The target is Exonuclease.

Target sequence: MIKVTKDQFYKLKFETEYIIKVNQDDTNICGKAHKVLHSLKEIESDFIAVQNLMDDNISSVYIEDYTIGQIRDLMRYIK

Starting minibinder sequence: MSEAEKRRIDAKVAHMQDAFNQKVEKIRKGEEPLSPKVIEKSENALNEVEKAVDKMPPEERKKRIETLEKQIKELKELQ

Modelled complex:
Amino acid sequence: MIKVTKDQFYKLKFETEYIIKVNQDDTNICGKAHKVLHSLKEIESDFIAVQNLMDDNISSVYIEDYTIGQIRDLMRYIK
Amino acid sequence: MSEAEKRRIDAKVAHMQDAFNQKVEKIRKGEEPLSPKVIEKSENALNEVEKAVDKMPPEERKKRIETLEKQIKELKELQ
């Protein structure tokens, strides 16, 4: 599990969306990037739910090892 | 319960622990008042984790709950 800032998290999410946009013709890259994006959206939903539950902004986002593995797998394909 | 579900719970717990630490620090510094609603929201957050780990063995439940319980006790002591 790694700790990142919100800015780093949203940069990662944006970059994943961009990879999908520019690689629409490559089913392997898009398939892997969609898996990453799905996991990032779940993480986003979770920390937003915590913020709402606590009625407070949090400063950090935690990315679990399964999602890190998906990102590493994607990165091997896009160099 | 799958390993993926356990990892998602652990990330959610980490977000909650971070939010509790930040809340306690703001209140100690006088940047924010402690209100009964803050206590209620904190107890609701713990209850959600208790429900999520209900099927786990006792040791695994305790591991994920005990720090949050200590944090809520600390928050209540600031009243």

Every structure described here, and every gain, loss or lack of change, is estimated by computation rather than measured.

Q: What does D10E+K12A+Q22E, all in the binder's first helix, do to the starting design?

A: The modelled interface deteriorates. Beforehand, binder Gln22 hydrogen-bonds to target Ser59, while binder Asp10 and Lys12 only graze target Met1 and Val50, respectively. The mutant cannot be placed reliably on the target, so its contacts are unknown. Making the binder more negative may suit this acidic surface poorly, but no single mutation can be blamed. The starting design remains the incumbent, the best design so far.

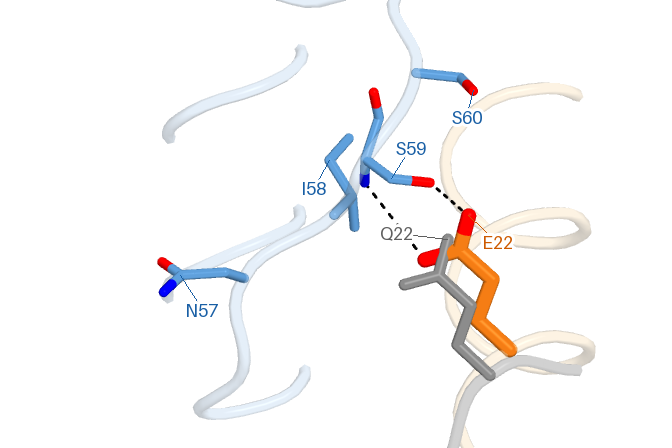
Q22E near target Asn57, Ile58, Ser59 and Ser60, with the old side chain in gray, the new one in orange and target residues in blue. Here and below, any dashes link polar atoms that lie close in one sampled model; the text counts only contacts that most of the models share.

Q: How does A45T, in the second helix, fare?

A: The modelled interface is essentially unchanged. Binder Ala45 rests against target Leu53, whereas the larger, branched threonine only brushes Leu53 and Met54. A salt bridge appears between binder Asp18 and target Lys3, but there is no net benefit, and Ala45 stays.

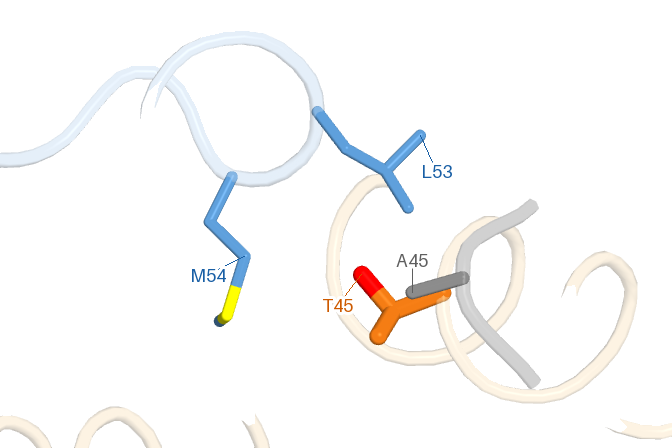
A45T beside target Leu53 and Met54.

Q: What happens with A11R, in the first helix?

A: This mutation improves the modelled interface. Binder Ala11 scarcely reaches target Met1 and Tyr62. Arginine forms salt bridges with target Glu42, Asp46 and Glu64 and lies against Ile43 and Glu64. A long side chain with a positive tip probably suits this spot because it can span the gap to the clustered acids. Elsewhere, binder Asp18 pairs with target Lys3, and binder Ala45 meets target Met54. A11R joins the incumbent.

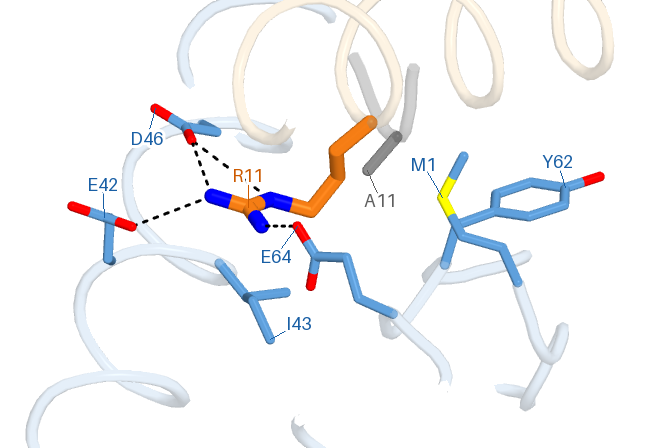
A11R among target Met1, Glu42, Ile43, Asp46, Tyr62 and Glu64.

Q: What follows from R11A+N21D+R64Y, spread over the first and third helices?

A: The modelled interface deteriorates in this round. Back as alanine, binder position 11 gives up its salt bridges for faint contact with target Met1 and Tyr62, and binder Ala45 loses target Met54. Binder positions 21 and 64 have no lasting contact with the target before or after. The loss of Arg11 is therefore the likeliest cause, though this round does not isolate it. The incumbent stands.

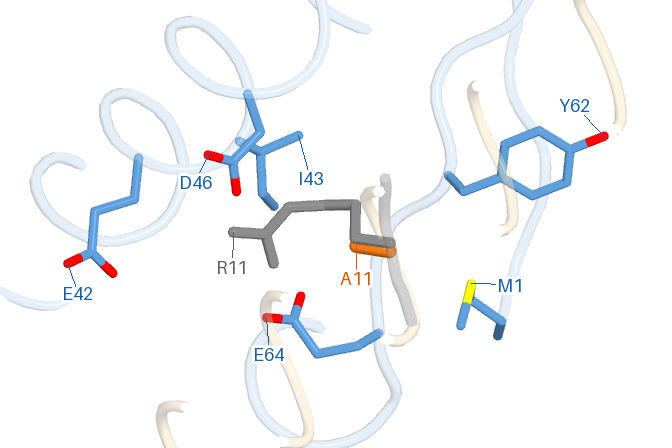
R11A with target Met1, Glu42, Ile43, Asp46, Tyr62 and Glu64.

Q: How does the design respond to R8N, in the first helix?

A: The modelled interface holds about level. Binder Arg8 lies against target Glu42 and Asp46 and forms salt bridges with them, while the short, neutral asparagine only skims Asp46 and Glu64. Binder Ala19 and Ala45 also lose contact with target Met54. Arg8's salt bridges seem dispensable, perhaps because binder Arg11 already engages the same acids. The mutation is not kept.

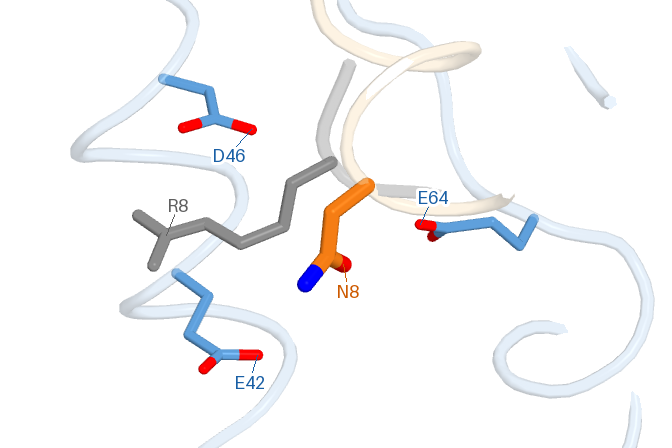
R8N near target Glu42, Asp46 and Glu64.

Q: What is the effect of R11A+A14N+H15Q, along one face of the first helix?

A: Together they make the modelled interface deteriorate. Binder Ala11 touches target Glu64 but cannot form arginine's salt bridges. Binder Asn14 sits against target Met1 and Tyr62, as alanine does. Binder Gln15 retains histidine's contacts with target Phe47, Val50, Ile58 and Tyr62, including the hydrogen bond to the Tyr62 backbone, and also bonds to the Ser60 backbone.

Binder Arg8 picks up a salt bridge with target Glu64, while packing around target Met54 thins. Since positions 14 and 15 keep their partners, suspicion again falls on R11A, without clearing the others. None is carried forward.

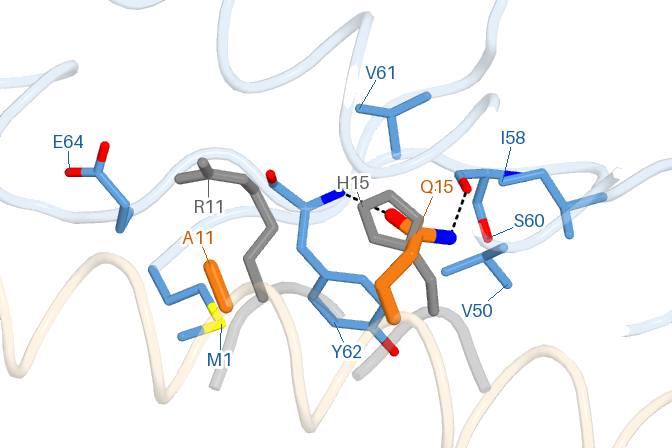
H15Q and R11A with target Met1, Val50, Ile58, Ser60, Val61, Tyr62 and Glu64.

Q: What does R8F, which puts an aromatic ring in the first helix, do?

A: It makes little difference to the modelled interface. Phenylalanine gives up binder Arg8's salt bridges with target Glu42 and Asp46 and merely grazes Asp46. Binder His15 gains a hydrogen bond to that aspartate, while binder Lys41 and Ala45 lose target Met54. With both a small polar residue and a large nonpolar one tolerated, position 8 looks undemanding. The incumbent keeps Arg8.

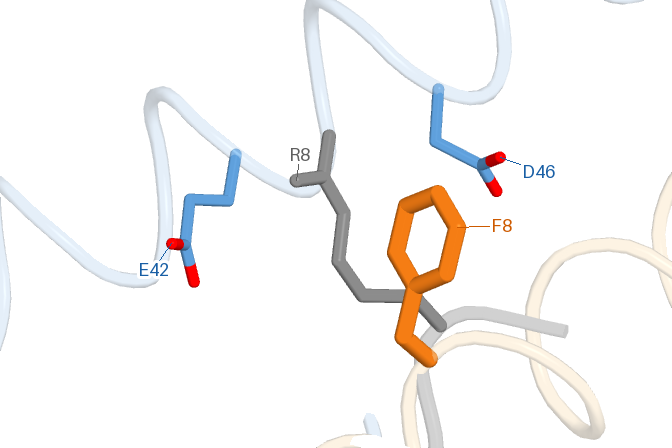
R8F beside target Glu42 and Asp46.

Q: How does A14P, in the middle of the first helix, turn out?

A: The modelled interface stays much as it is. Proline nestles against target Met1 and Tyr62, just as binder Ala14 does. Binder Arg11 adds packing against target Asp46, while binder Ala19, Lys41 and Ala45 lose theirs against target Met54. Proline usually strains a helix, and the contacts do not explain why it costs so little here. Ala14 is retained.

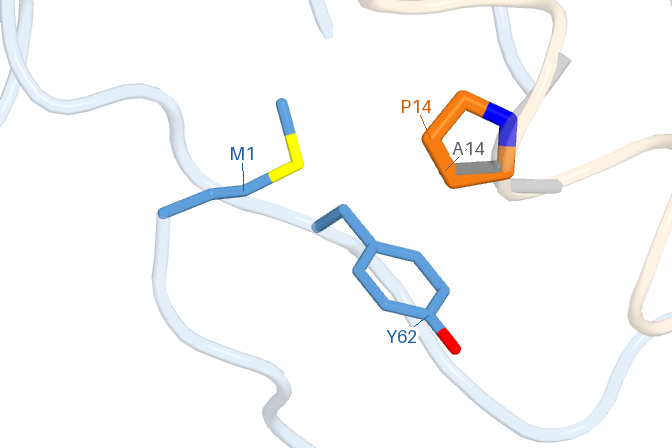
A14P next to target Met1 and Tyr62.

Q: What comes of R7P+R11K+K12L, all in the first helix?

A: Here the modelled interface deteriorates. Binder Arg7 leans on target Glu64, whereas proline finds no stable partner. Binder Lys11 keeps the salt bridges with target Asp46 and Glu64 but misses Glu42. At binder position 12, lysine's contact with target Asp46 gives way to leucine's slight touch on Val50. Binder Arg8 also loses its salt bridge with Asp46.

Less positive charge facing the acids could explain the result, as could a helix disturbed by proline, so lysine at position 11 cannot be judged separately. The incumbent is unchanged.

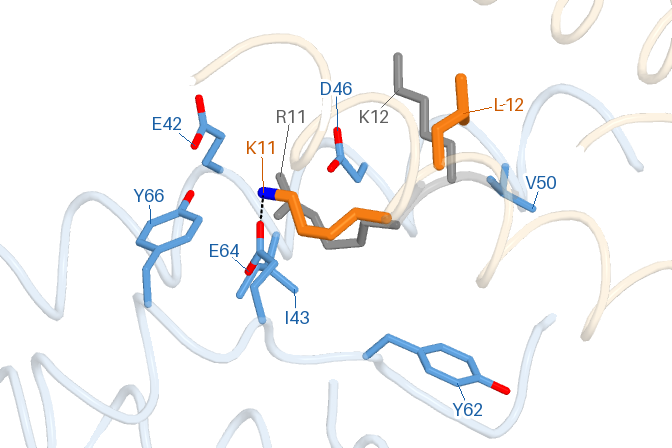
R11K and K12L with target Glu42, Ile43, Asp46, Val50, Tyr62, Glu64 and Tyr66.

Q: What happens with Q22N+K41H+V49A, across the first and second helices?

A: The modelled interface improves. Binder Asn22 preserves glutamine's hydrogen bond to target Ser59 with a shorter side chain. Binder His41 lies against target Met54 and Asp55, as lysine does, and binder position 49 has no persistent target contact as either valine or alanine. The salt bridge from binder Asp18 to target Lys3 drops out.

These contacts offer no clear explanation. Less flexible side chains at positions 22 and 41 might be easier to hold in place, but credit cannot be divided. All three mutations enter the incumbent.

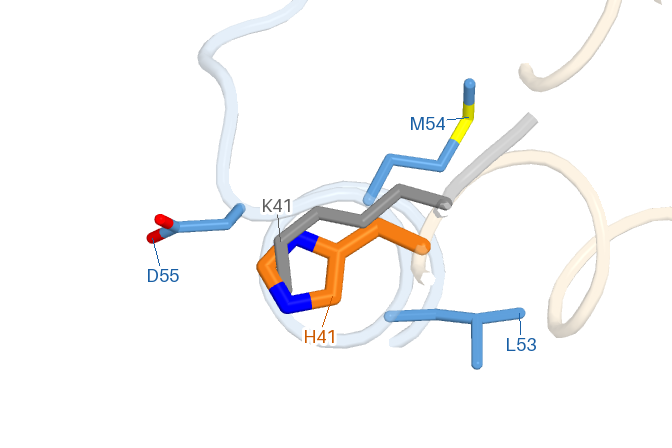
K41H beside target Leu53, Met54 and Asp55.

Q: How does S42A, in the second helix, fare?

A: No real change shows in the modelled interface. Binder Ser42 only brushes target Met54, and alanine makes no consistent contact. The serine hydroxyl apparently contributes little, and the mutation is not adopted.

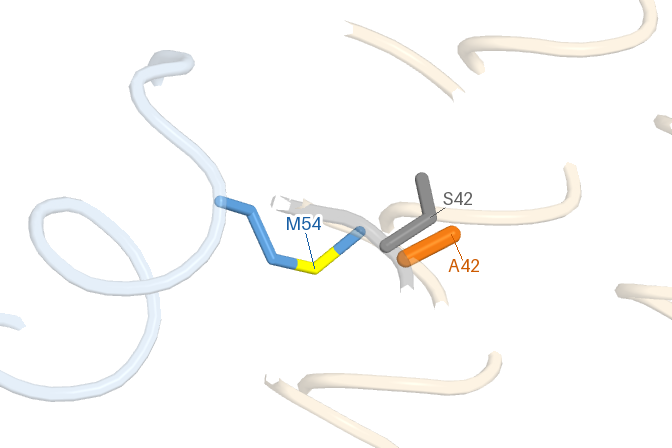
S42A near target Met54.

Q: What does R11A do on its own?

A: The modelled interface deteriorates. Alanine still touches target Tyr62 and Glu64, but the salt bridges with Glu42, Asp46 and Glu64 vanish, along with the packing against Ile43. Binder Arg8 switches its salt bridge from target Asp46 to Glu64, and binder Ala4 and His15 gain contact with target Tyr66 and Val61, respectively, without making up the loss. This round isolates the value of binder Arg11, which stays.

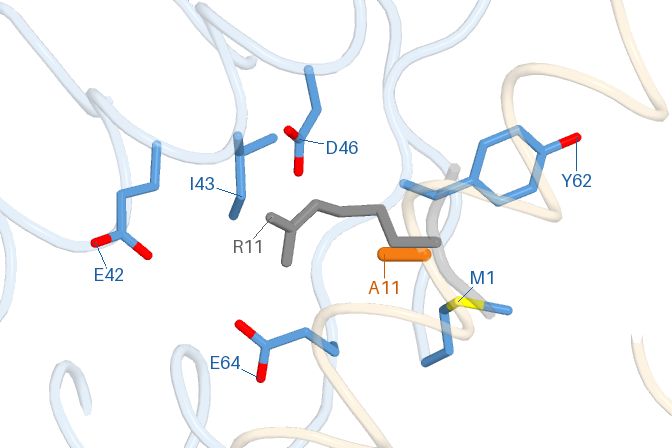
R11A among target Met1, Glu42, Ile43, Asp46, Tyr62 and Glu64.

Q: What is the effect of R64F, in the binder's third helix?

A: With this mutation the modelled interface improves. Neither arginine nor phenylalanine at binder position 64 holds a contact with the target. Elsewhere, binder Lys23 settles against target Met54, and binder Arg8 loses its salt bridges with target Glu42 and Asp46. The contacts do not account for the gain, which may arise indirectly through the way the binder's helices fit together. R64F is carried forward.

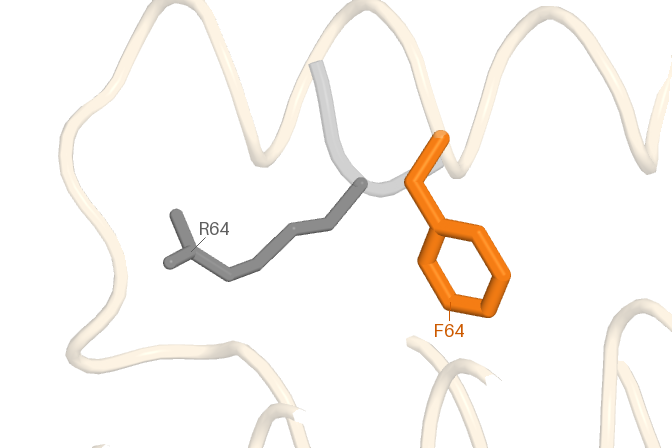
R64F, with no target residue close enough to be drawn.

Q: How does S42A turn out now that the binder carries Phe64?

A: The modelled interface again stays about the same. Serine and alanine each make only glancing contact with target Met54, which fits a marginal role for this second-helix position. The incumbent keeps Ser42.

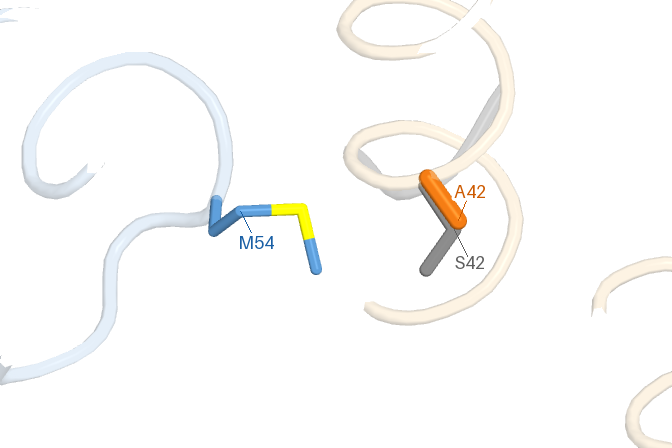
S42A alongside target Met54.

Q: What follows from R11A+H15Q+D18F, in the first helix?

A: The modelled interface deteriorates sharply. Binder position 11 trades its salt bridges with target Asp46 and Glu64 for a faint touch on Met1. Binder Gln15 keeps target Phe47 and the hydrogen bond to the Tyr62 backbone and adds a bond to the Ser60 backbone, but lacks histidine's packing against Tyr62. In the incumbent, binder Asp18 again pairs with target Lys3 and also hydrogen-bonds to Tyr62. Phenylalanine can do neither, though it still rests against Tyr62.

Binder Ala14 loses target Tyr62 as well. New salt bridges from binder Arg8 and Lys12 to target Glu42 and Asp46 do not compensate. The drop exceeds that seen with R11A alone, plausibly because the acidic cluster and the Tyr62 region suffer together. The incumbent stands.

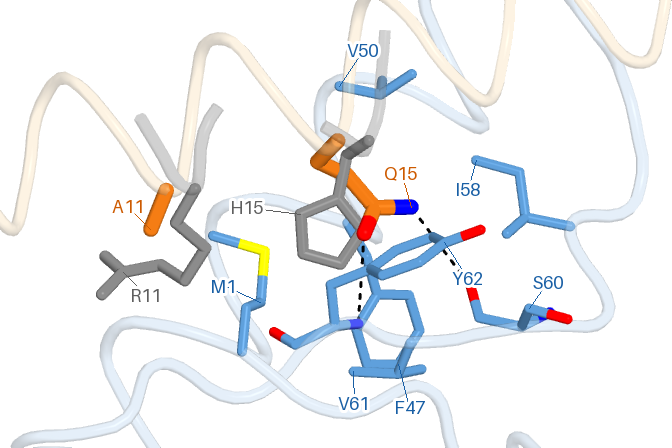
H15Q and R11A with target Met1, Phe47, Val50, Ile58, Ser60, Val61 and Tyr62.

Q: How does the design respond to R8K, in the first helix?

A: The modelled interface is about as good as before. Binder Arg8 by now only skims target Glu42 and Glu64, whereas lysine forms a salt bridge with Glu42. Gaining a salt bridge from this position seems to matter as little as losing one, and the mutation is left out.

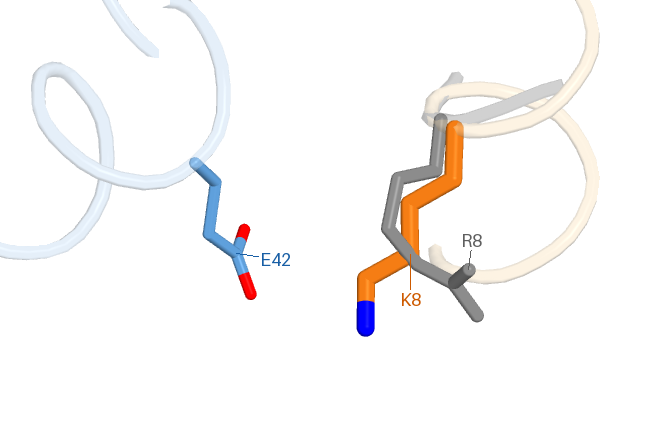
R8K beside target Glu42.

Q: What does R11E, a charge reversal in the first helix, do?

A: It makes the modelled interface deteriorate. Glutamate still lies against target Ile43 and Glu64, but arginine's salt bridges are gone, and a negative charge now sits against target Asp46. Binder Arg8 forms a salt bridge with Asp46 without rescuing the design. Packing alone appears insufficient at position 11, and Arg11 is kept.

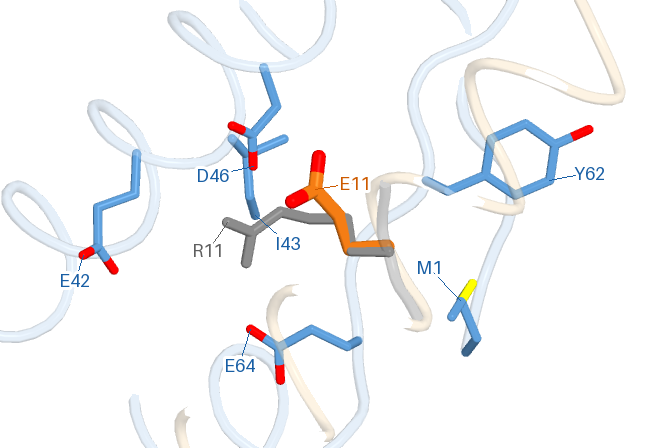
R11E among target Met1, Glu42, Ile43, Asp46, Tyr62 and Glu64.

The best design overall carries A11R+Q22N+K41H+V49A+R64F. Its modelled interface improves greatly on the start and is predicted with confidence.

Final sequence: MSEAEKRRIDRKVAHMQDAFNNKVEKIRKGEEPLSPKVIEHSENALNEAEKAVDKMPPEERKKFIETLEKQIKELKELQ

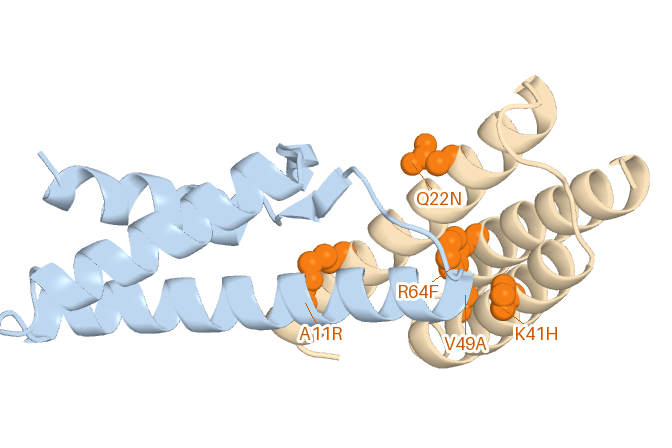
The whole final complex, with the target in pale blue, the binder in pale orange and side chains that differ from the start as orange spheres.

Most clearly, the predictions favor a long, positive side chain at binder position 11, where arginine reaches target Asp46 and Glu64 and rests against Ile43. They also appear to favor keeping the group around target Tyr62: a compact residue at binder position 14, His15 to meet target Phe47 and bond to the Tyr62 backbone, and Asp18 to bond to Tyr62 and pair with target Lys3. The evidence for His15 and Asp18 comes only from combined mutations.

Further along the modelled interface, binder Phe20, Lys23 and His41 cover target Met54, binder Glu48 lies against target Leu53, and binder Lys23 and Lys26 offer positive charge to target Asp56. The predictions favor binder Asn22, His41 and Ala49 as a set, and Phe64 away from the interface, for reasons the contacts leave open. Binder positions 8, 42 and 45 tolerate the substitutions tried.

The predictions argue against alanine or an acid at position 11, and especially against losing Arg11 while also disturbing the contacts around target Tyr62. More tentatively, they disfavor combinations that make the first helix less positive where it faces this acidic target.